# Reviewing a minibinder against a bacterial addiction module toxin

The binder covers a face of this bacterial addiction module toxin built largely from β-strands, where hydrophobic side chains lie among charged residues and loops. It is a helical protein of 93 residues.

Target sequence: MYQVILEEPVQRQIRKLDPFVQKRLFRALVKLEKNPRAAGTKKLRGINDLYRLRVGDFRVLYQIEDDKLFVLVVALGHRRDIYRF

Starting binder: DEFERLLKKLVELIKKNGSKKEIDKIVERLAEYFKKAAKEGDGDDIEELLKEIVKALKGMNSKDVRTMFTLIQEILNQANPDAISEFIDVLEE

Here is the predicted structure of the unmutated complex.
């Protein structure tokens, strides 16, 4: 239902990733097409219409335009090794 | 203080669709602060600069936030590409 749109810097980052990681990221992005507010997403406080999705060690930042059914991916960041339980 | 002033000027230029030339000059100036902080391993200084950027984002509308994200990534890629992950960490705080 929603169309996922990748901003140019994000497209460049993804092209540099290992194909296995690319496939995992794209599968997660397809889920946003159906529900951009599903489990695993978080609305970030204080910044207009900004959401975060975790995909393994990556975080995807995006905005939602409900009137146009767009999910606009604005940033992608790899989480460095995190020591947590 | 000068970093914050440059950020406010950048935000104003984004809001009024200011010239690319003016925006590029400010982007270059902001990138110099990150380059300086990276030189001596001043990780706390980088975090402080990123916190100022997040503060500036909080006053922006959705469209301008997208523009700002593109410019932030240009700034960090010039100076310290690894800092994009730290930027997202600060955003989540």
């Amino acid at each position: 239902m929603y169309q996922v749109i990748l901003e140019e810097p994000v497209q460049r980052q993804i092209r540099k990733l290992d194909p296995f990681v690319q496939k995992r990221l794209f599968r997660a992005l397809v889920k946003l097409e159906k529900n951009p507010r599903a489990a695993g997403t978080k609305k970030l406080r204080g910044i207009n219409d900004l959401y975060r999705l975790r995909v393994g060690d990556f975080r995807v930042l995006y905005q939602i335009e409900d009137d146009k059914l767009f999910v606009l991916v604005v940033a992608l960041g790899h989480r460095r090794d995190i020591y947590r339980f | 203080d000068e970093f914050e002033r440059l950020l406010k000027k950048l935000v104003e230029l984004i809001k009024k669709n200011g010239s690319k030339k003016e925006i590029d000059k400010i982007v270059e100036r902001l990138a110099e602060y990150f380059k300086k902080a990276a030189k001596e391993g001043d990780g706390d200084d980088i975090e402080e600069l990123l916190k100022e950027i997040v503060k500036a984002l909080k006053g922006m509308n959705s469209k301008d936030v997208r523009t700002m994200f593109t410019l932030i990534q240009e700034i960090l890629n010039q100076a310290n590409p690894d800092a994009i992950s730290e930027f997202i960490d600060v955003l989540e705080e």

All structures and binding effects here are computed, not measured, and may be mistaken.

Binder helix 4 lies across the strands, with F69 on a hydrophobic patch and R66 reaching the polar edge. Helix 5 brings acidic residues to target R52 and R59. Each design is compared with the template, the best sequence so far, and its mutations are kept only if it ranks higher.

## The strand face and adjoining loop

R66H/D89E is predicted to weaken binding. Binder R66 hydrogen-bonds to target Q63, forms a salt bridge with E65 and lies against L72 and V74. Histidine keeps only L72 and turns to E7. Meanwhile, glutamate at binder position 89 loses the salt bridge to target R59 despite keeping its charge. Either loss could be responsible.

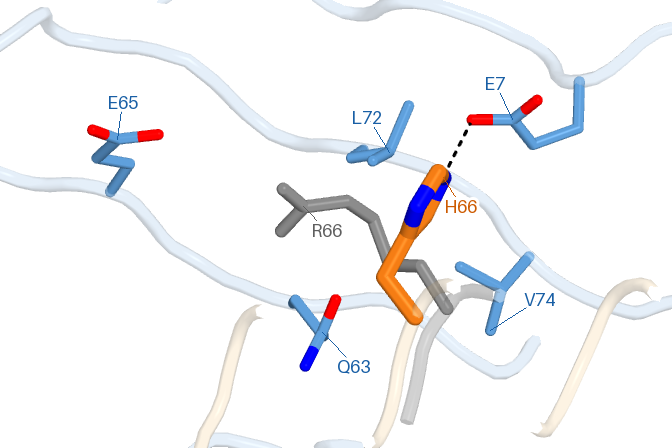
R66H beside target E7, Q63, E65, L72 and V74, with the old side chain gray, the new one orange and target residues blue. These views use one predicted model apiece and draw its polar contacts as dashes; the text follows the consensus of the predictions, so the two can differ.

If V65M/Q73G is tested, it should come out far behind the template. Methionine still meets target I47, but glycine gives up the hydrogen bond to the target V74 backbone and most of the contact with P9. Glycine may also destabilize helix 4, and nearby contacts with target I47, N48 and D49 disappear. The two effects cannot be separated.

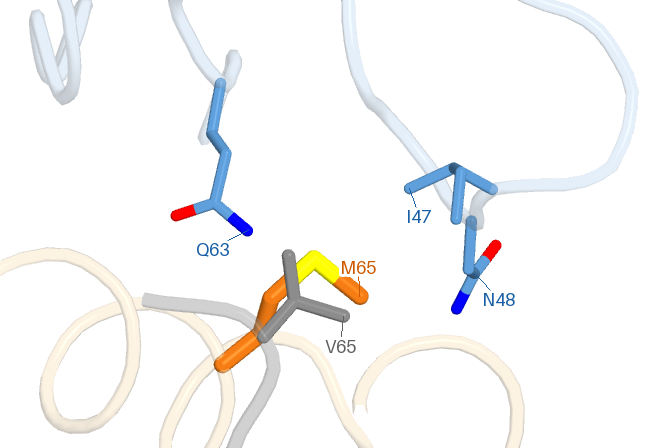
V65M with target I47, N48 and Q63.

## The C-terminal tail and the polar edge

Predicted affinity after E86M stands above that of the template. The glutamate in helix 5 has no stable partner, whereas methionine lies against Y83 and F85 in the target's tail. Binder I46 and N80 also come into contact with F85. A flexible hydrophobic side chain probably suits these aromatic rings better than a carboxylate does. E86M joins the template.

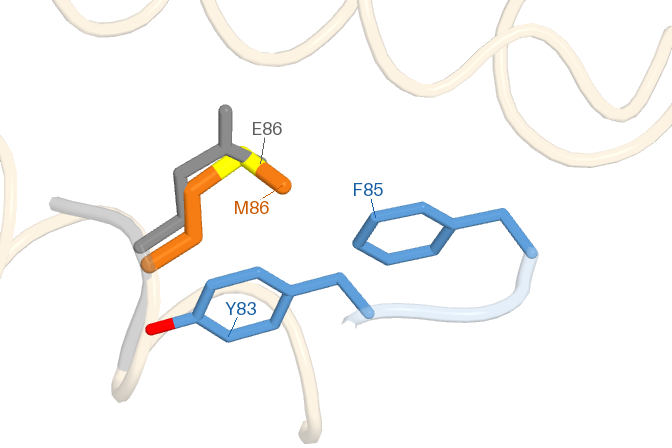
E86M with target Y83 and F85.

After I46A, the computed affinity is about the same. Alanine in helix 3 still touches target F85, and binder F34, A37 and A83 now meet it too, perhaps making up for the lost bulk. The template keeps I46.

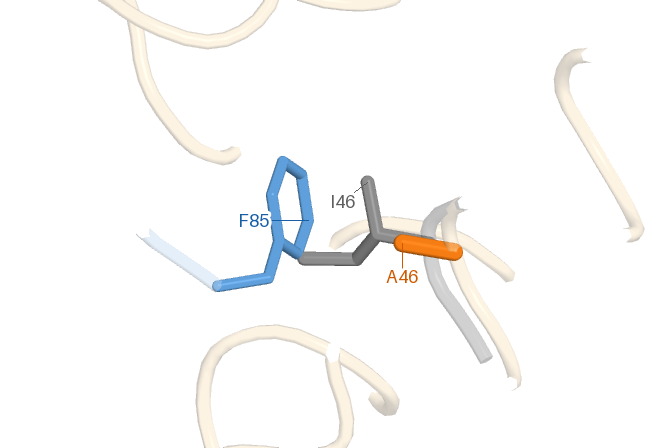
I46A with target F85.

S62T/R66L greatly weakens binding in the model. Threonine retains the contacts of binder S62 and adds a hydrogen bond to target D49. Leucine touches only target E7, abandoning Q63, E65, L72 and V74. Losing arginine's reach and charge is the likelier cause, although this pair does not prove it.

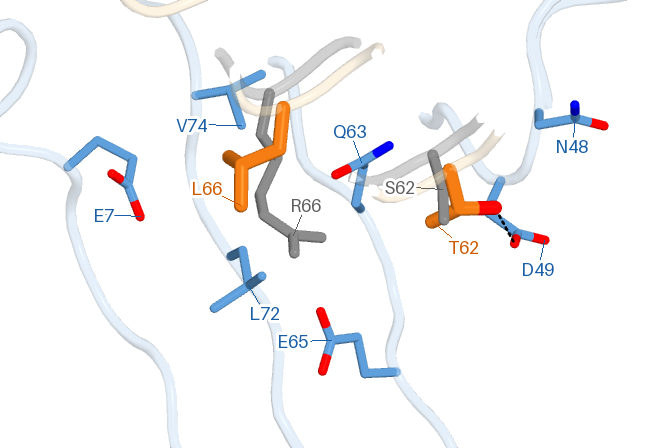
R66L and S62T with target E7, N48, D49, Q63, E65, L72 and V74.

G41A is expected to come out level with the template. This binder loop glycine only grazes target F85, and alanine makes no lasting contact, so little seems to be at stake.

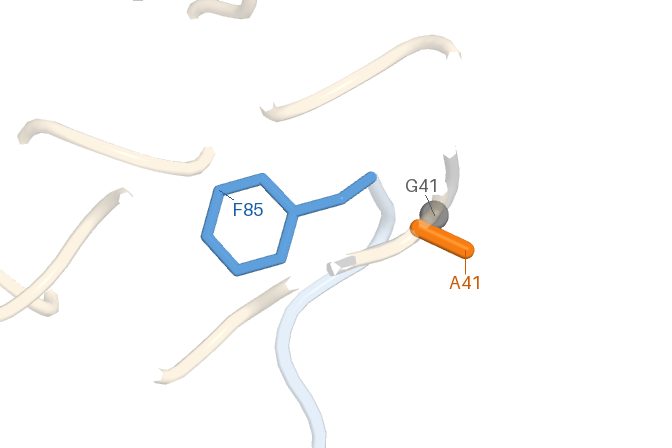
G41A near target F85.

Modelled affinity after R66Y falls below the template's. Tyrosine preserves the contacts with target L72 and V74 and hydrogen-bonds to E7, but loses the bonds to Q63 and E65. Histidine and leucine lose those same bonds. With the mutation isolated here, the inference is that hydrophobic contact and a bond to E7 cannot replace arginine's polar interactions.

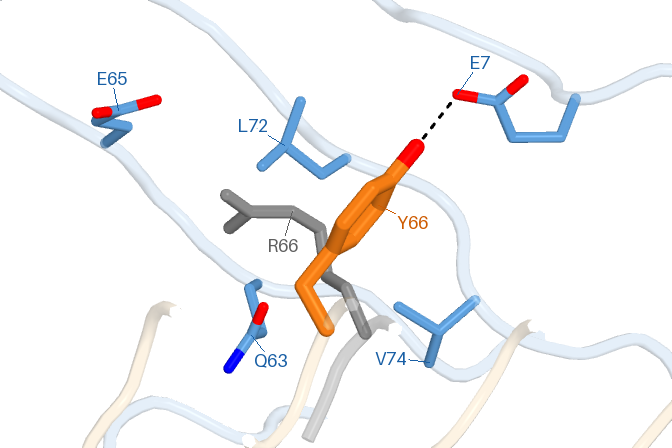
R66Y with target E7, Q63, E65, L72 and V74.

After N61D, the predicted affinity is essentially unchanged. Both residues in this binder loop merely brush target N48, so the added charge has no evident partner.

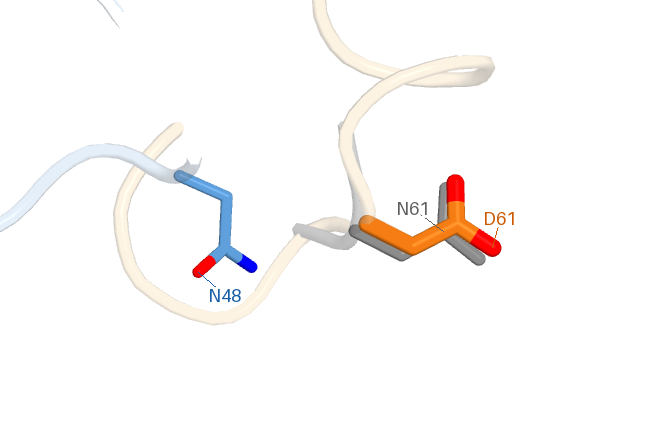
N61D near target N48.

## Around the arginine-rich loop

A38V/S85D strengthens predicted binding. Valine in helix 2 turns a glancing contact with target F85 into a steady one. Aspartate in helix 5 keeps serine's hydrogen bonds with target R59 and H78, forms a salt bridge with R80 and fits against G77, H78 and Y83. Its backbone also hydrogen-bonds to Y83. Either mutation could supply the gain, and both enter the template.

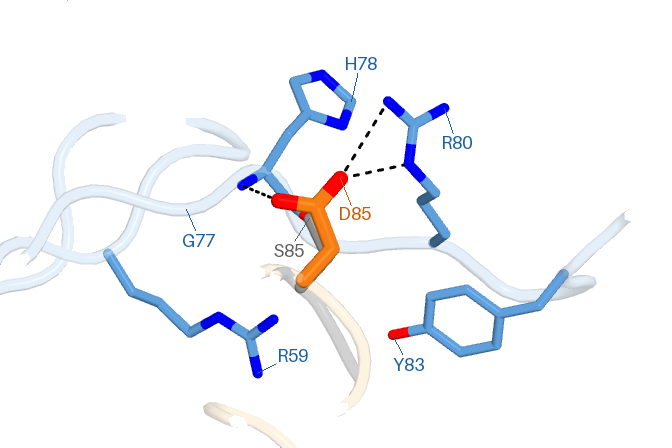
S85D with target R59, G77, H78, R80 and Y83.

If tested, L76F should finish about even with the template. Neither side chain at this helix 4 position holds a contact with the target, so the larger ring presumably adds no useful surface.

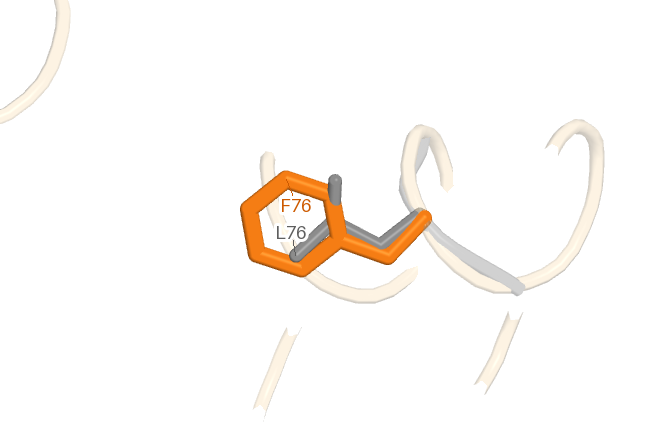
L76F, with no target residue close enough to be drawn.

Computed affinity after T70I/D89Q stands below that of the template. Isoleucine loses threonine's contact with target P9. Glutamine trades the salt bridge to target R59 and the hydrogen bond to Y83 for a bond to the R80 backbone, and binder D85 also loses its hold on Y83. Removing an acid from this basic region is a plausible cost, but T70I may contribute.

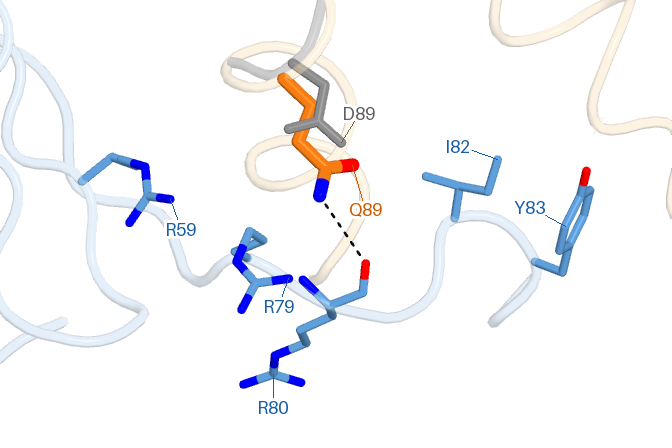
D89Q with target R59, R79, R80, I82 and Y83.

After D82Q, the modelled affinity is much the same. The salt bridge to target R80 gives way to a simple contact with it and a hydrogen bond to the R84 backbone. That bridge appears dispensable, and the template stays as it is.

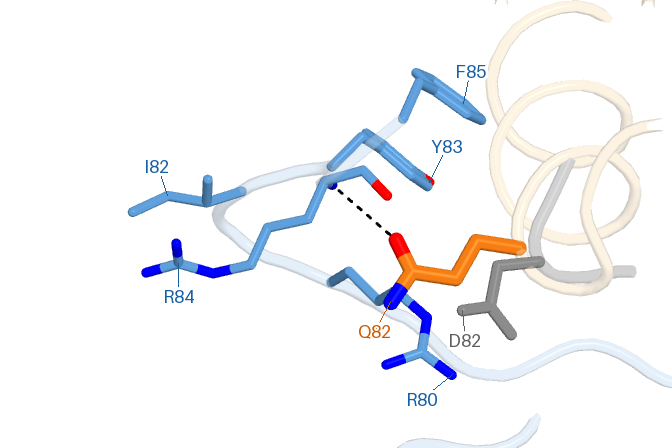
D82Q with target R80, I82, Y83, R84 and F85.

## The central patch and its borders

Q73H is predicted to strengthen binding. Histidine keeps glutamine's contact with target P9 and its hydrogen bond to the V74 backbone, while also reaching A75. The ring may offer a better fit while still satisfying the strand's backbone. Helix 5 gains contacts as well, including binder I88 with target L76 and binder L91 with target L44. Q73H is carried forward.

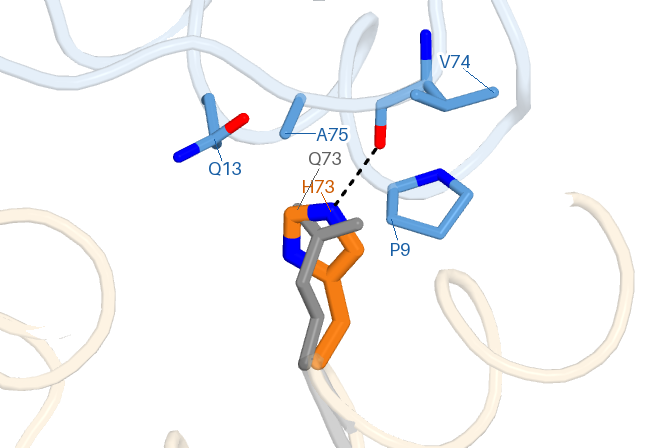
Q73H with target P9, Q13, V74 and A75.

F69H should come out far behind the template, according to the prediction. Phenylalanine spans target L50, L61, V74 and A75, whereas histidine retains only V74. The newly gained helix 5 contacts also vanish. A smaller, polar ring probably covers this hydrophobic patch poorly.

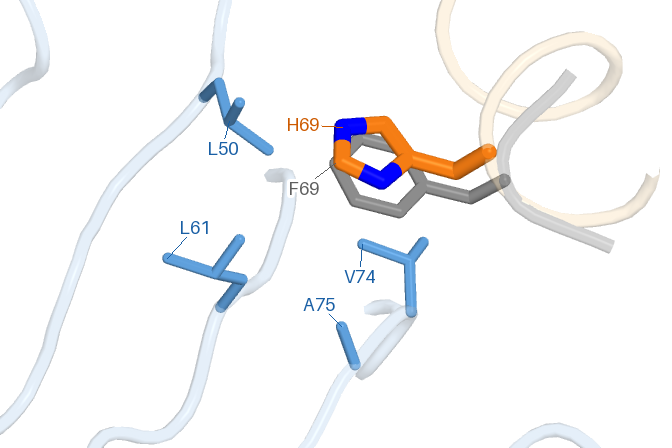
F69H with target L50, L61, V74 and A75.

Predicted affinity after D82K stands level with the template's. In this template binder D82 only skims the target's tail. Lysine puts a positive charge near target R80, and binder L91 loses its hydrophobic contacts, yet no clear penalty follows. The contacts do not explain this tolerance, though it agrees with D82Q.

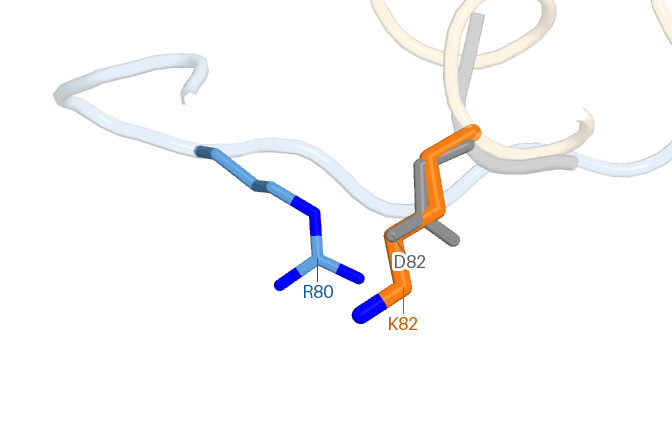
D82K near target R80.

After V65F/A83L, the computed affinity is lower. Leucine meets target F85 just as alanine does. Phenylalanine extends beyond target I47 to L50 and Q63, while binder L57, S62 and F69 lose contacts with I47, Q63 and L50, respectively. The ring may be displacing its neighbours, although A83L cannot be excluded as a cause.

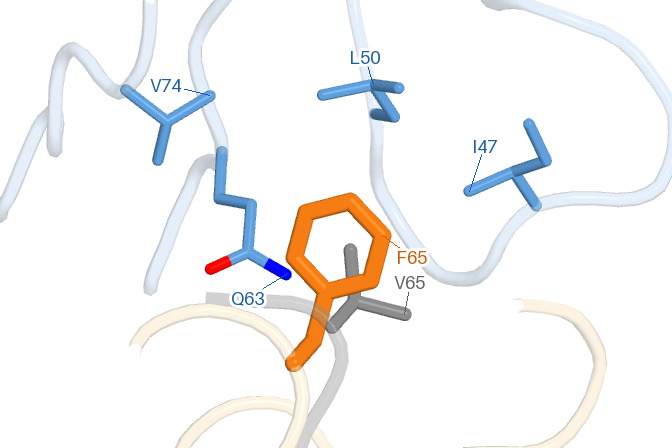
V65F with target I47, L50, Q63 and V74.

N61S/D85N leaves predicted binding roughly unchanged. Serine stays at the fringe of target N48. Asparagine loses the salt bridge to target R80 and the bond to R59 but preserves the interactions with G77, H78 and Y83. Shape and hydrogen bonding may therefore matter more than charge at binder position 85. Neither mutation is kept.

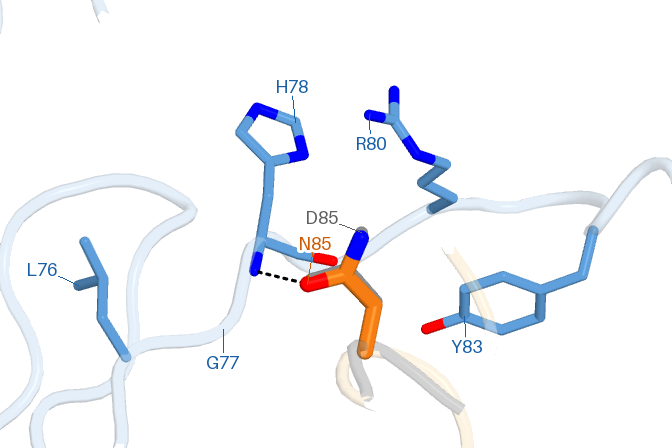
D85N with target L76, G77, H78, R80 and Y83.

If F69L/D89P is tested, it is expected to land far behind the template. Leucine reaches target L50 and V74 but misses L61 and A75, and binder H73 loses its hold on P9 and V74. Proline removes the interactions with target R59 and Y83 and may distort helix 5. Both mutations could be costly.

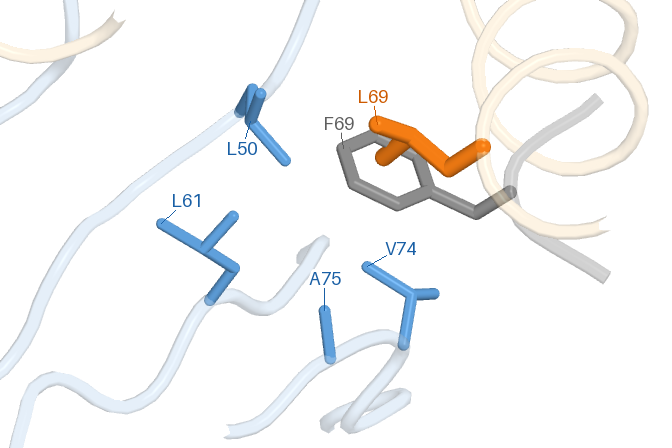
F69L with target L50, L61, V74 and A75.

## The assembled interface

The best design carries A38V/Q73H/S85D/E86M. It ranks far above the starting binder, and its interface is predicted with confidence.

Final binder: DEFERLLKKLVELIKKNGSKKEIDKIVERLAEYFKKAVKEGDGDDIEELLKEIVKALKGMNSKDVRTMFTLIHEILNQANPDAIDMFIDVLEE

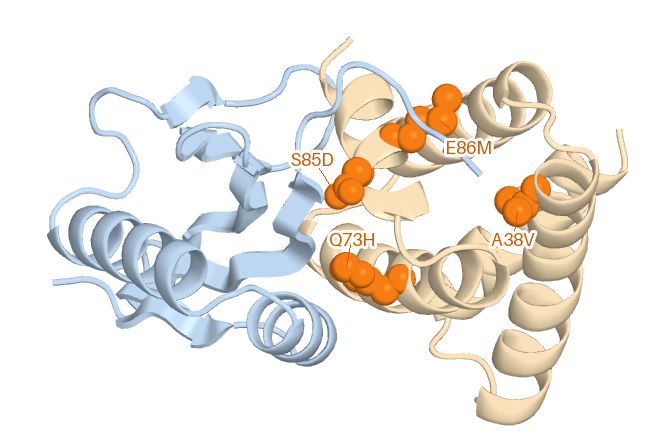
The final complex, with the target pale blue, the binder pale orange and the side chains that differ from the start as orange spheres.

## What the target wants

On helix 4, the predictions favor a large hydrophobic ring at position 69, covering target L50, L61, V74 and A75, and arginine at 66, reaching target Q63 and E65. Single mutations support both choices. They also favor histidine at 73, which combines a hydrogen bond to the target backbone with contact to P9 and A75.

At the target's tail, the predictions favor methionine at binder position 86 against Y83 and F85, with V38 and I46 also lining F85. Binder position 85 accepts aspartate or asparagine beside target G77 and H78. Binder D89 is worth keeping opposite target R59, although every replacement comes with a second mutation. Binder I88, L91 and E92 add hydrophobic contacts and salt bridges in the final model, but remain untested.

The predictions argue against replacing R66 or making position 69 smaller or polar. On the weaker evidence of paired mutations, they also discourage bulk at 65, glycine at 73 and proline at 89. Binder positions 41, 46, 61, 76 and 82 tolerate the substitutions tried, with no predicted gain.